# Designing a minibinder for an AraC-type protein

The target is an AraC-type DNA-binding domain-containing protein from Prevotellaceae, possibly just one domain of it.

Target sequence: MILHIKNMVCPRCIMAVTNTLSQLGLTPDSVSLGEAHIAETPDQAQLEQIRQALVTIGFDLVENKSDLLIQRIKQSVLDYVRHDKCTSQPLSEWLATTIHTDYPTLSRTFAAAEGRTIEKYHLLQRMEYVKELITYGDLSIKEIAWRTGFSSVAHLSRQFKQLTGMTPTAYKACGHHERQPLDTL

Starting binder: GLSEREMRQMMMRMIRMMMRMVRMMKNRLFRMLDAAGGDRAAKREIRRQIYALMRRYQRLDAQLRALQ

Co-folded model of the target and the binder:
Amino acid sequence: MILHIKNMVCPRCIMAVTNTLSQLGLTPDSVSLGEAHIAETPDQAQLEQIRQALVTIGFDLVENKSDLLIQRIKQSVLDYVRHDKCTSQPLSEWLATTIHTDYPTLSRTFAAAEGRTIEKYHLLQRMEYVKELITYGDLSIKEIAWRTGFSSVAHLSRQFKQLTGMTPTAYKACGHHERQPLDTL
Amino acid sequence: GLSEREMRQMMMRMIRMMMRMVRMMKNRLFRMLDAAGGDRAAKREIRRQIYALMRRYQRLDAQLRALQ
Repeated sequence: MILHIKNMVCPRCIMAVTNTLSQLGLTPDSVSLGEAHIAETPDQAQLEQIRQALVTIGFDLVENKSDLLIQRIKQSVLDYVRHDKCTSQPLSEWLATTIHTDYPTLSRTFAAAEGRTIEKYHLLQRMEYVKELITYGDLSIKEIAWRTGFSSVAHLSRQFKQLTGMTPTAYKACGHHERQPLDTL
Repeated sequence: GLSEREMRQMMMRMIRMMMRMVRMMKNRLFRMLDAAGGDRAAKREIRRQIYALMRRYQRLDAQLRALQ
């Protein structure tokens, strides 16, 4: 069975998790950052014991596959927006391929968990990238629109104003802006 | 032969493929622009190519809409 474990952020966490699982009488076949493979298939009572032991040492179990899937979707959208490998594929194809799950399933799961569509989340990520490019200052608004996949300056400006309250040109003129942390989008 | 409907669908698929290729060329040109740093002559030439490519994309898009 695969256990998905929160807060494993450094290699030292691997030994701590391995020791904790062994103390519970489990057989950890492998432990890596974020995952532990055990030979057993714990029942619900055993899973609660594992969770409590992990919480004691500063970790936790991911409670369901939907939460893990949501984080994978968010990371994949970020990669799509910021990296050139997504330029030859639609977003839906990129996500289905990268996550190995059909897009209708991803779309429904994301909307149920987040209260907004993947398409809306993608737009928000594109807007954050637009802010970054404006701050860097090397590109015109027309170049930024085309670089970030907007059909026109007018389309970018409309979407940007809806989300930020100002046009890209006004945003550039102000010079100092707070950006939304990616984990809050 | 192919019906008019089937011929139109093939043309639309071909135009969509060409538009995907233009998007790939766009991303390469923007990476080259980023990498050019302070080389004004290189940046000018790369920008010229970006705008030519942008016009090509607009023509392809217009052709696609005319077939829909």

The site includes a helix bearing Lys142, Glu143, Trp146 and Arg147, its flanking loops, and a second stretch from Arg82 to Pro90. The binder meets it with two helices. It has 68 residues, so every residue numbered higher here is the target's, and the rest are the binder's.

All structures and binding outcomes here are computer predictions, not measurements. Each design modifies the best so far, called the parent.

Design 1. Arg31, on the first helix, rests against Asp84, while Ala41 has no stable target contact. Does R31K/A41R leave predicted binding unchanged? Result: No, it goes up, and this becomes the parent. Lys31 hydrogen bonds to the backbones of His83 and Asp84 and touches Cys86. Arg41 stays out of contact, so lysine's fit to the loop is the likelier explanation, though neither change is tested alone.

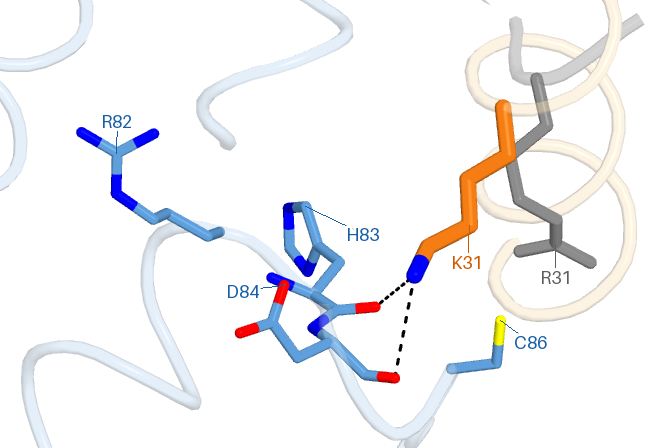
R31K beside Arg82, His83, Asp84 and Cys86, with the old side chain gray, the new one orange and target residues blue. Each close-up shows one of several predicted models, with close polar atoms joined by dashes; the discussion ignores those that don't recur across predictions.

Design 2. Met7 makes no lasting contact, while Lys26 lies against Trp146 and hydrogen bonds to its backbone. Is complex formation favored or disfavored by M7R/K26M? Result: Favored in the prediction, and both changes carry forward. Met26 still touches Trp146, Arg23 moves its backbone hydrogen bond from Ser88 to Trp146, and Arg20 takes over at Ser88. Arg7 finds no partner. Nonpolar methionine may suit the tryptophan ring, though the two changes are not separated.

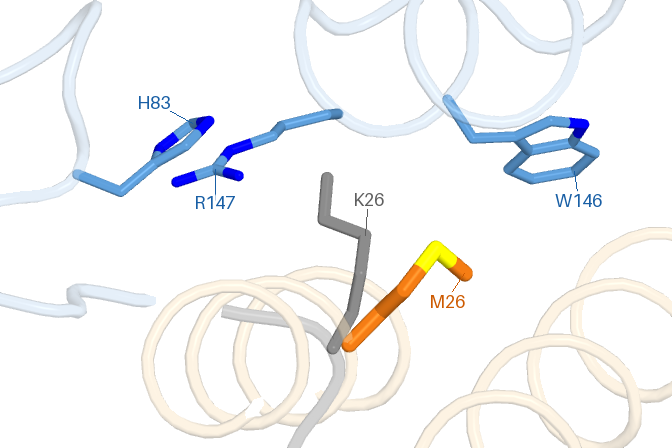
K26M beside target His83, Trp146 and Arg147.

Design 3. Arg20 bonds to the Ser88 backbone and touches Pro90. Tyr51, on the second helix, covers Lys142 and hydrogen bonds to Glu143. Does R20N/Y51W weaken or strengthen the predicted grip? Result: It weakens it greatly. No reliable bound arrangement emerges. Asparagine may fall short of the loop, and tryptophan lacks tyrosine's hydroxyl.

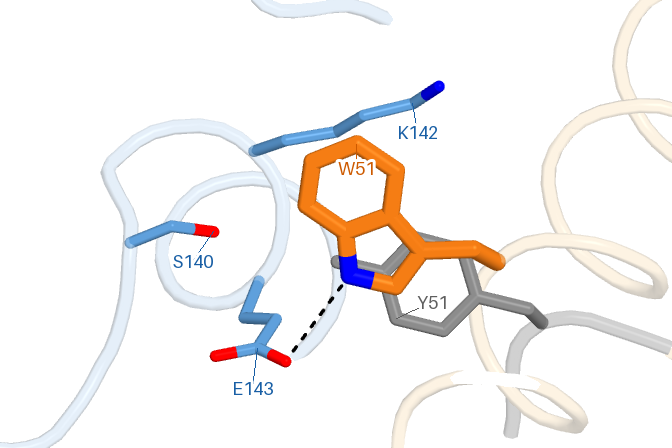
Y51W beside target Ser140, Lys142 and Glu143.

Design 4. Phe30 nestles against Leu139, Glu143 and Arg147. Arg47 forms a salt bridge with Glu143 and bonds to the Asp138 backbone. Does F30L/R47M reduce predicted binding? Result: Yes, sharply. The binder cannot be placed with confidence, plausibly because it loses both a broad ring and a charge pair around Glu143.

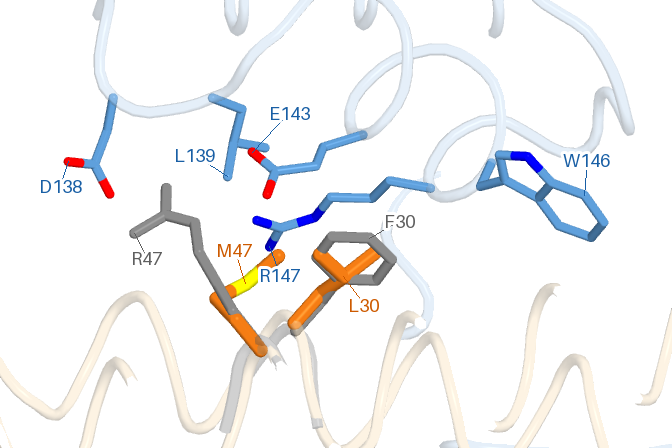
F30L/R47M overlaid on the parent's pose, near target Asp138, Leu139 and Glu143.

Design 5. In this parent, Lys31 pairs with Asp84, touches His83 and bonds to the Arg82 backbone. Met54 leans on Trp146. Does K31Y/M54N leave predicted binding unchanged? Result: No, it falls steeply. The complex is uncertain, but tyrosine cannot replace a salt bridge, and polar asparagine probably covers tryptophan poorly.

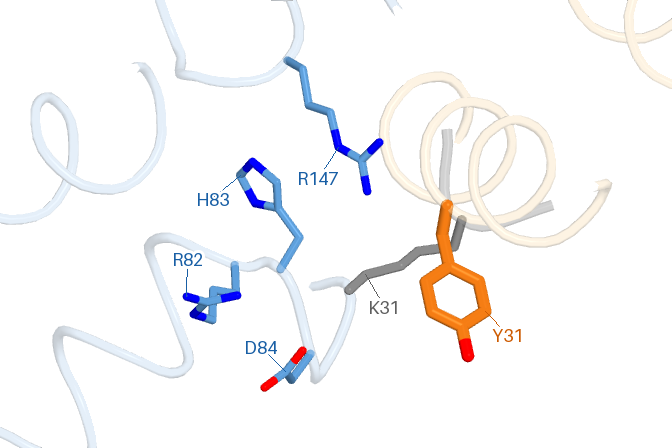
K31Y overlaid on the parent's pose, near target Arg82, His83 and Asp84.

Design 6. Met26 contacts Trp146, and Lys43 forms a salt bridge with Asp138. Does M26Q/K43R favor or disfavor the modelled complex? Result: It strongly disfavors it. Both new residues keep those contacts, so the size of the loss is not readily explained. Contacts elsewhere with Thr87, Pro90 and Gly149 disappear, perhaps reflecting a shift of the first helix.

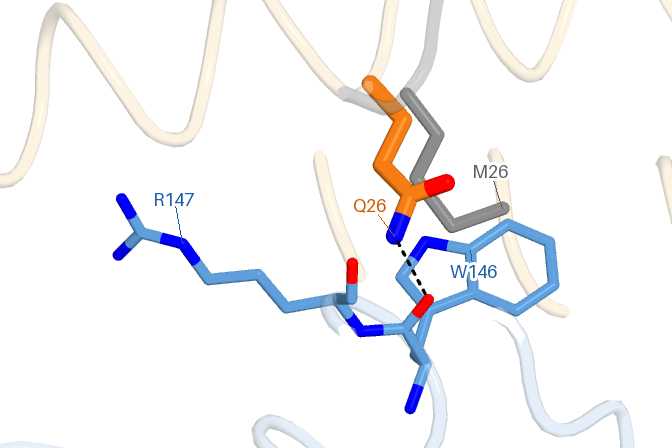
M26Q beside target Trp146 and Arg147.

Design 7. Lys31 engages Arg82 through Asp84, and Met54 touches Trp146. Does K31A/M54I weaken or strengthen the predicted grip? Result: It weakens it. Ile54 still reaches Trp146 and adds Lys142, but Ala31 loses touch with the target and Arg20 drops its Ser88 bond. A looser hold on that loop is a likely cause.

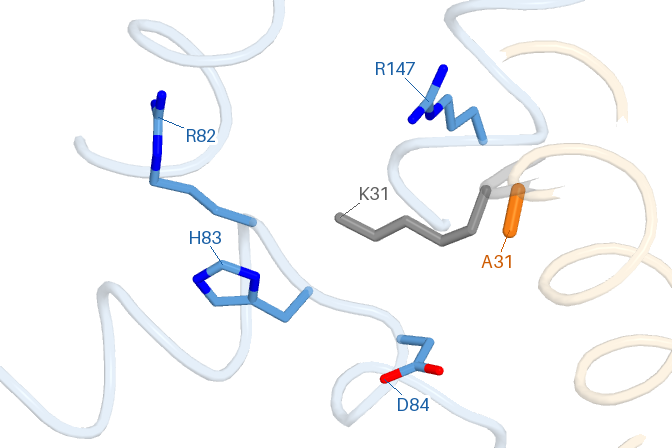
K31A beside target Arg82, His83 and Asp84.

Design 8. Arg23 hydrogen bonds to the backbones of Trp146 and Phe150, while Tyr51 lies over Lys142 and Glu143. Does R23Q/Y51R reduce computed binding? Result: Yes, severely. No dependable pose is found. Glutamine may be too short to span both backbone sites, and Arg51 would bring positive charge near Lys142.

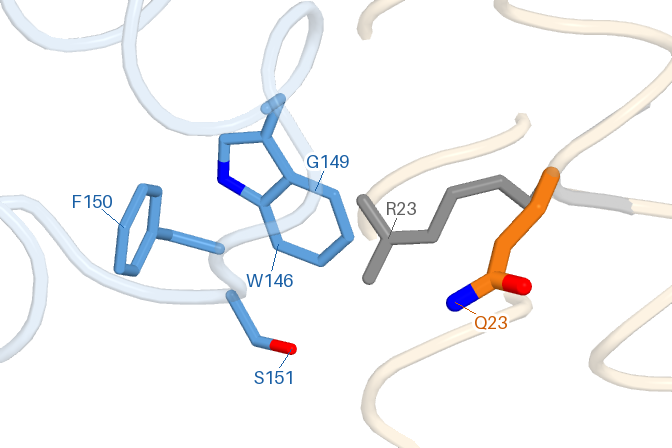
R23Q overlaid on the parent's pose, near target Trp146, Gly149 and Phe150.

Design 9. Asn27 hydrogen bonds to His83, as Tyr51 does to Glu143. Does N27D/Y51K leave predicted binding unchanged? Result: No, it goes down. Asp27 touches His83 without the hydrogen bond, and Lys51 holds no stable contact. A charge opposite to that of Glu143 apparently does not guarantee a salt bridge.

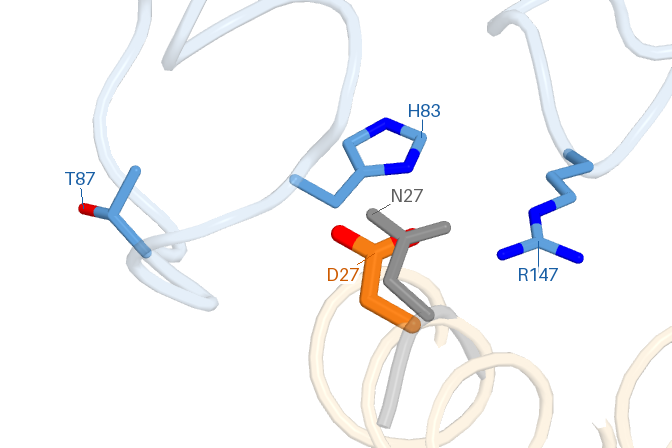
N27D beside target His83, Thr87 and Arg147.

Design 10. Arg20 and Lys31 hold the same target loop, at Ser88 and Asp84 respectively. Is complex formation favored or disfavored by R20T/K31A? Result: Disfavored in the prediction. Thr20 touches Ser88 without bonding to it, Ala31 loses contact, and Met24 leaves Cys86 through Ser88. Shorter side chains seem unable to secure this loop.

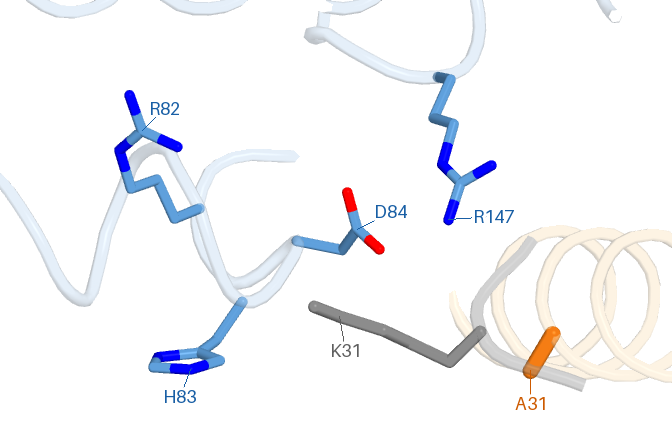
K31A beside target Arg82, His83, Asp84 and Arg147.

Design 11. Arg20 bonds to the Ser88 backbone, and Arg47 pairs with Glu143. Does R20Y/R47H weaken or strengthen the modelled grip? Result: It weakens it greatly. Tyr20 bonds to the Cys86 backbone, and His47 hydrogen bonds to Glu143 and the Asp138 backbone. These contacts may not repay the loss of the salt bridge and of Arg23's bond to Phe150.

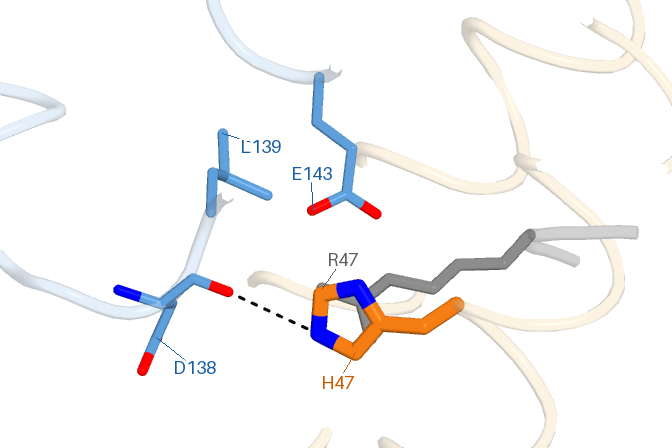
R47H beside target Asp138, Leu139 and Glu143.

Design 12. Arg23 links the Trp146 and Phe150 backbones, and Phe30 sits against Leu139, Glu143 and Arg147. Does R23K/F30L reduce predicted binding? Result: Yes, by a wide margin. The binder has no convincing placement. Positive charge and nonpolar character are both preserved, which suggests that shape or hydrogen bonding capacity matters too.

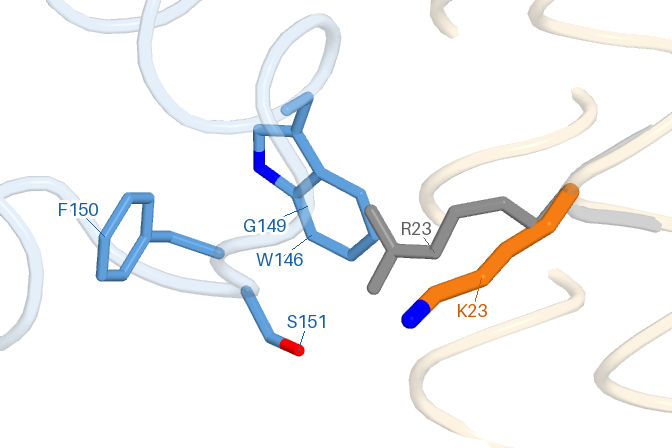
R23K overlaid on the parent's pose, near target Trp146, Gly149 and Phe150.

Design 13. Arg28 touches Cys86, and Tyr51 contacts Lys142 and Glu143. Does R28V/Y51K leave computed binding unchanged? Result: No, it drops sharply. Neither new residue stays in contact. The loss exceeds that of design 9, which shares Y51K, so either Arg28 contributes or N27D may soften the earlier loss.

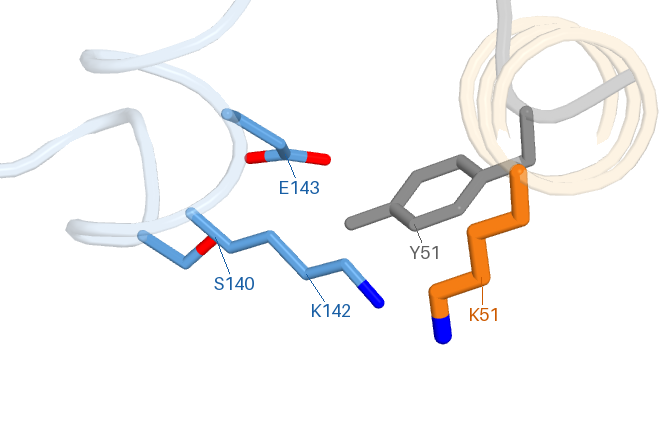
Y51K beside target Ser140, Lys142 and Glu143.

Design 14. Phe30 and Arg47 meet Glu143 from different helices. Does F30L/R47N favor or disfavor the predicted complex? Result: It heavily disfavors it. Again no trustworthy pose appears, and short, neutral asparagine cannot reproduce the salt bridge. All three designs with Leu30 fare this way, casting suspicion on it, although each carries another change.

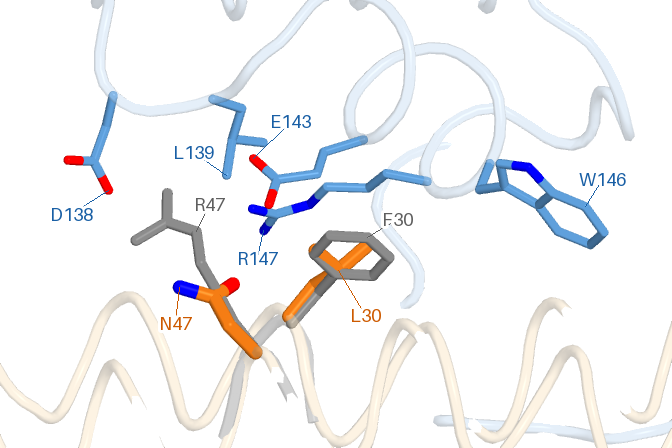
F30L/R47N overlaid on the parent's pose, near target Asp138, Leu139 and Glu143.

Design 15. Leu33 only grazes Leu139, while Lys43 pairs with Asp138. Does L33I/K43M weaken or strengthen the predicted grip? Result: It weakens it severely. Ile33 makes fuller contact with Leu139, but Met43 has no partner and Arg20 loses its Ser88 bond. The added packing probably cannot offset the missing polar contacts.

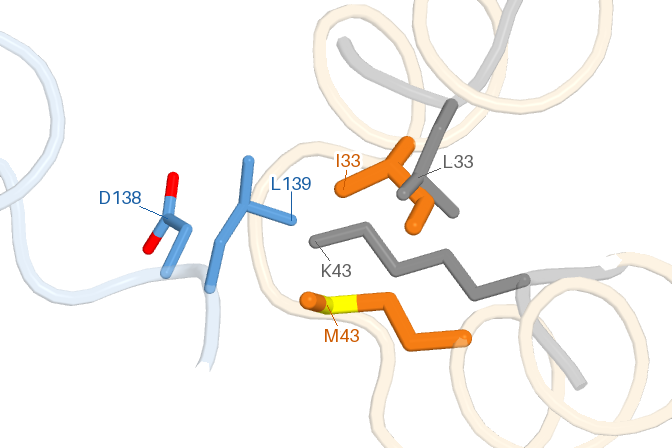
L33I/K43M beside target Asp138 and Leu139.

Design 16. Arg23 bonds to two backbone sites, and Asp34 forms a salt bridge with Arg147. Does R23K/D34G reduce modelled binding? Result: Yes, greatly. Lys23 keeps only the Trp146 bond, perhaps because it lacks arginine's forked tip. Gly34 gives up the salt bridge and may also loosen the helix.

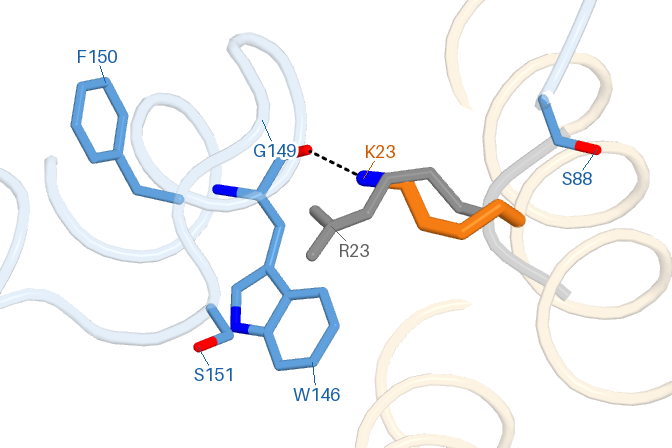
R23K beside target Ser88, Trp146, Gly149 and Phe150.

Design 17. Leu33 lies at the edge of Leu139, and Gln58 rests on Trp146. Does L33E/Q58K leave predicted binding unchanged? Result: No, it falls far. Without a reliable pose, contacts cannot explain why, but placing charges beside two largely nonpolar side chains could be costly.

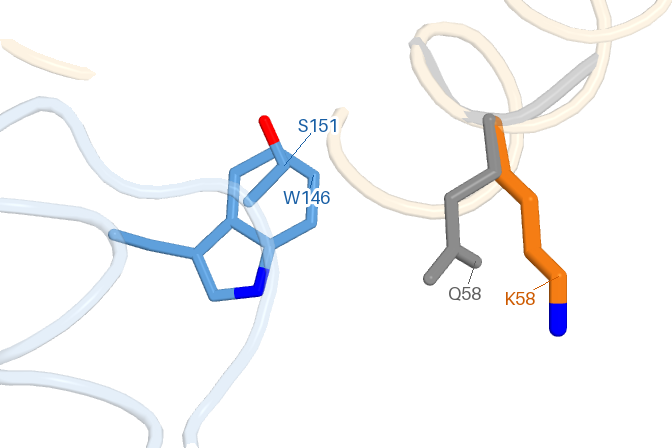
Q58K overlaid on the parent's pose, near target Trp146 and Ser151.

Design 18. Lys43 pairs with Asp138, and Tyr51 covers Lys142 and Glu143. Is complex formation favored or disfavored by K43R/Y51R? Result: Strongly disfavored in the prediction. Arg43 keeps its salt bridge and Arg51 adds one with Glu143, yet Arg20 loses its Ser88 bond and Pro90 contact. Accommodating the arginines may unsettle the other end of the interface.

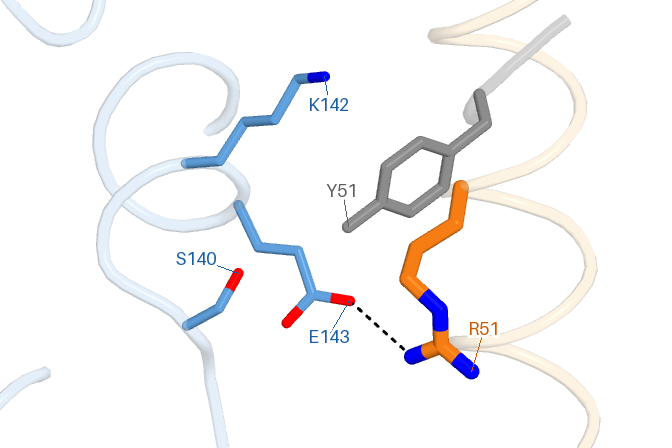
Y51R beside target Ser140, Lys142 and Glu143.

The best overall is design 2, carrying M7R/K26M/R31K/A41R. Its predicted binding is far better than the starting binder's, and its interface is modelled with confidence.

Final binder: GLSERERRQMMMRMIRMMMRMVRMMMNRLFKMLDAAGGDRRAKREIRRQIYALMRRYQRLDAQLRALQ

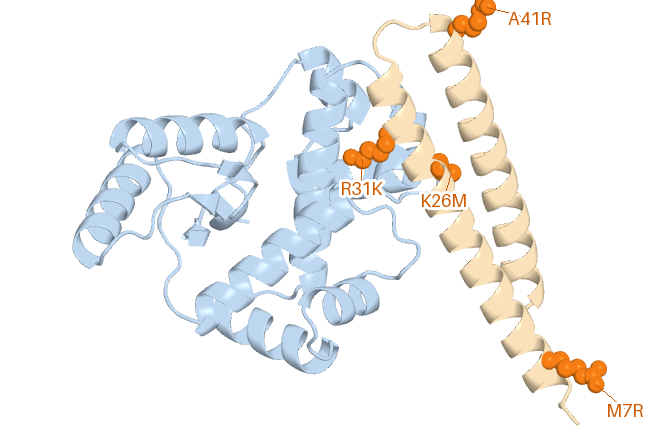
The final complex, with the target pale blue, the binder pale orange and side chains that differ from the start as orange spheres.

What does this target want? Because changes come in pairs, preferences at single positions are inferences. The predictions favor uncharged packing around Trp146 from the binder's Met26, Met54, Tyr57 and Gln58, with Arg23 bonding to the nearby backbone. They favor the rings of Phe30 and Tyr51 against the target helix, and three salt bridges: Lys43 to Asp138, Arg47 to Glu143 and Asp34 to Arg147. From Arg82 to Pro90, they favor the long hydrogen bond donors Arg20 and Lys31, supported by Met24, Asn27 and Arg28.

The predictions argue against shortening those donors, neutralizing the salt bridges or replacing either ring. Even swaps between lysine and arginine call for care, since the favored design has arginine at 23 but lysine at 31 and 43.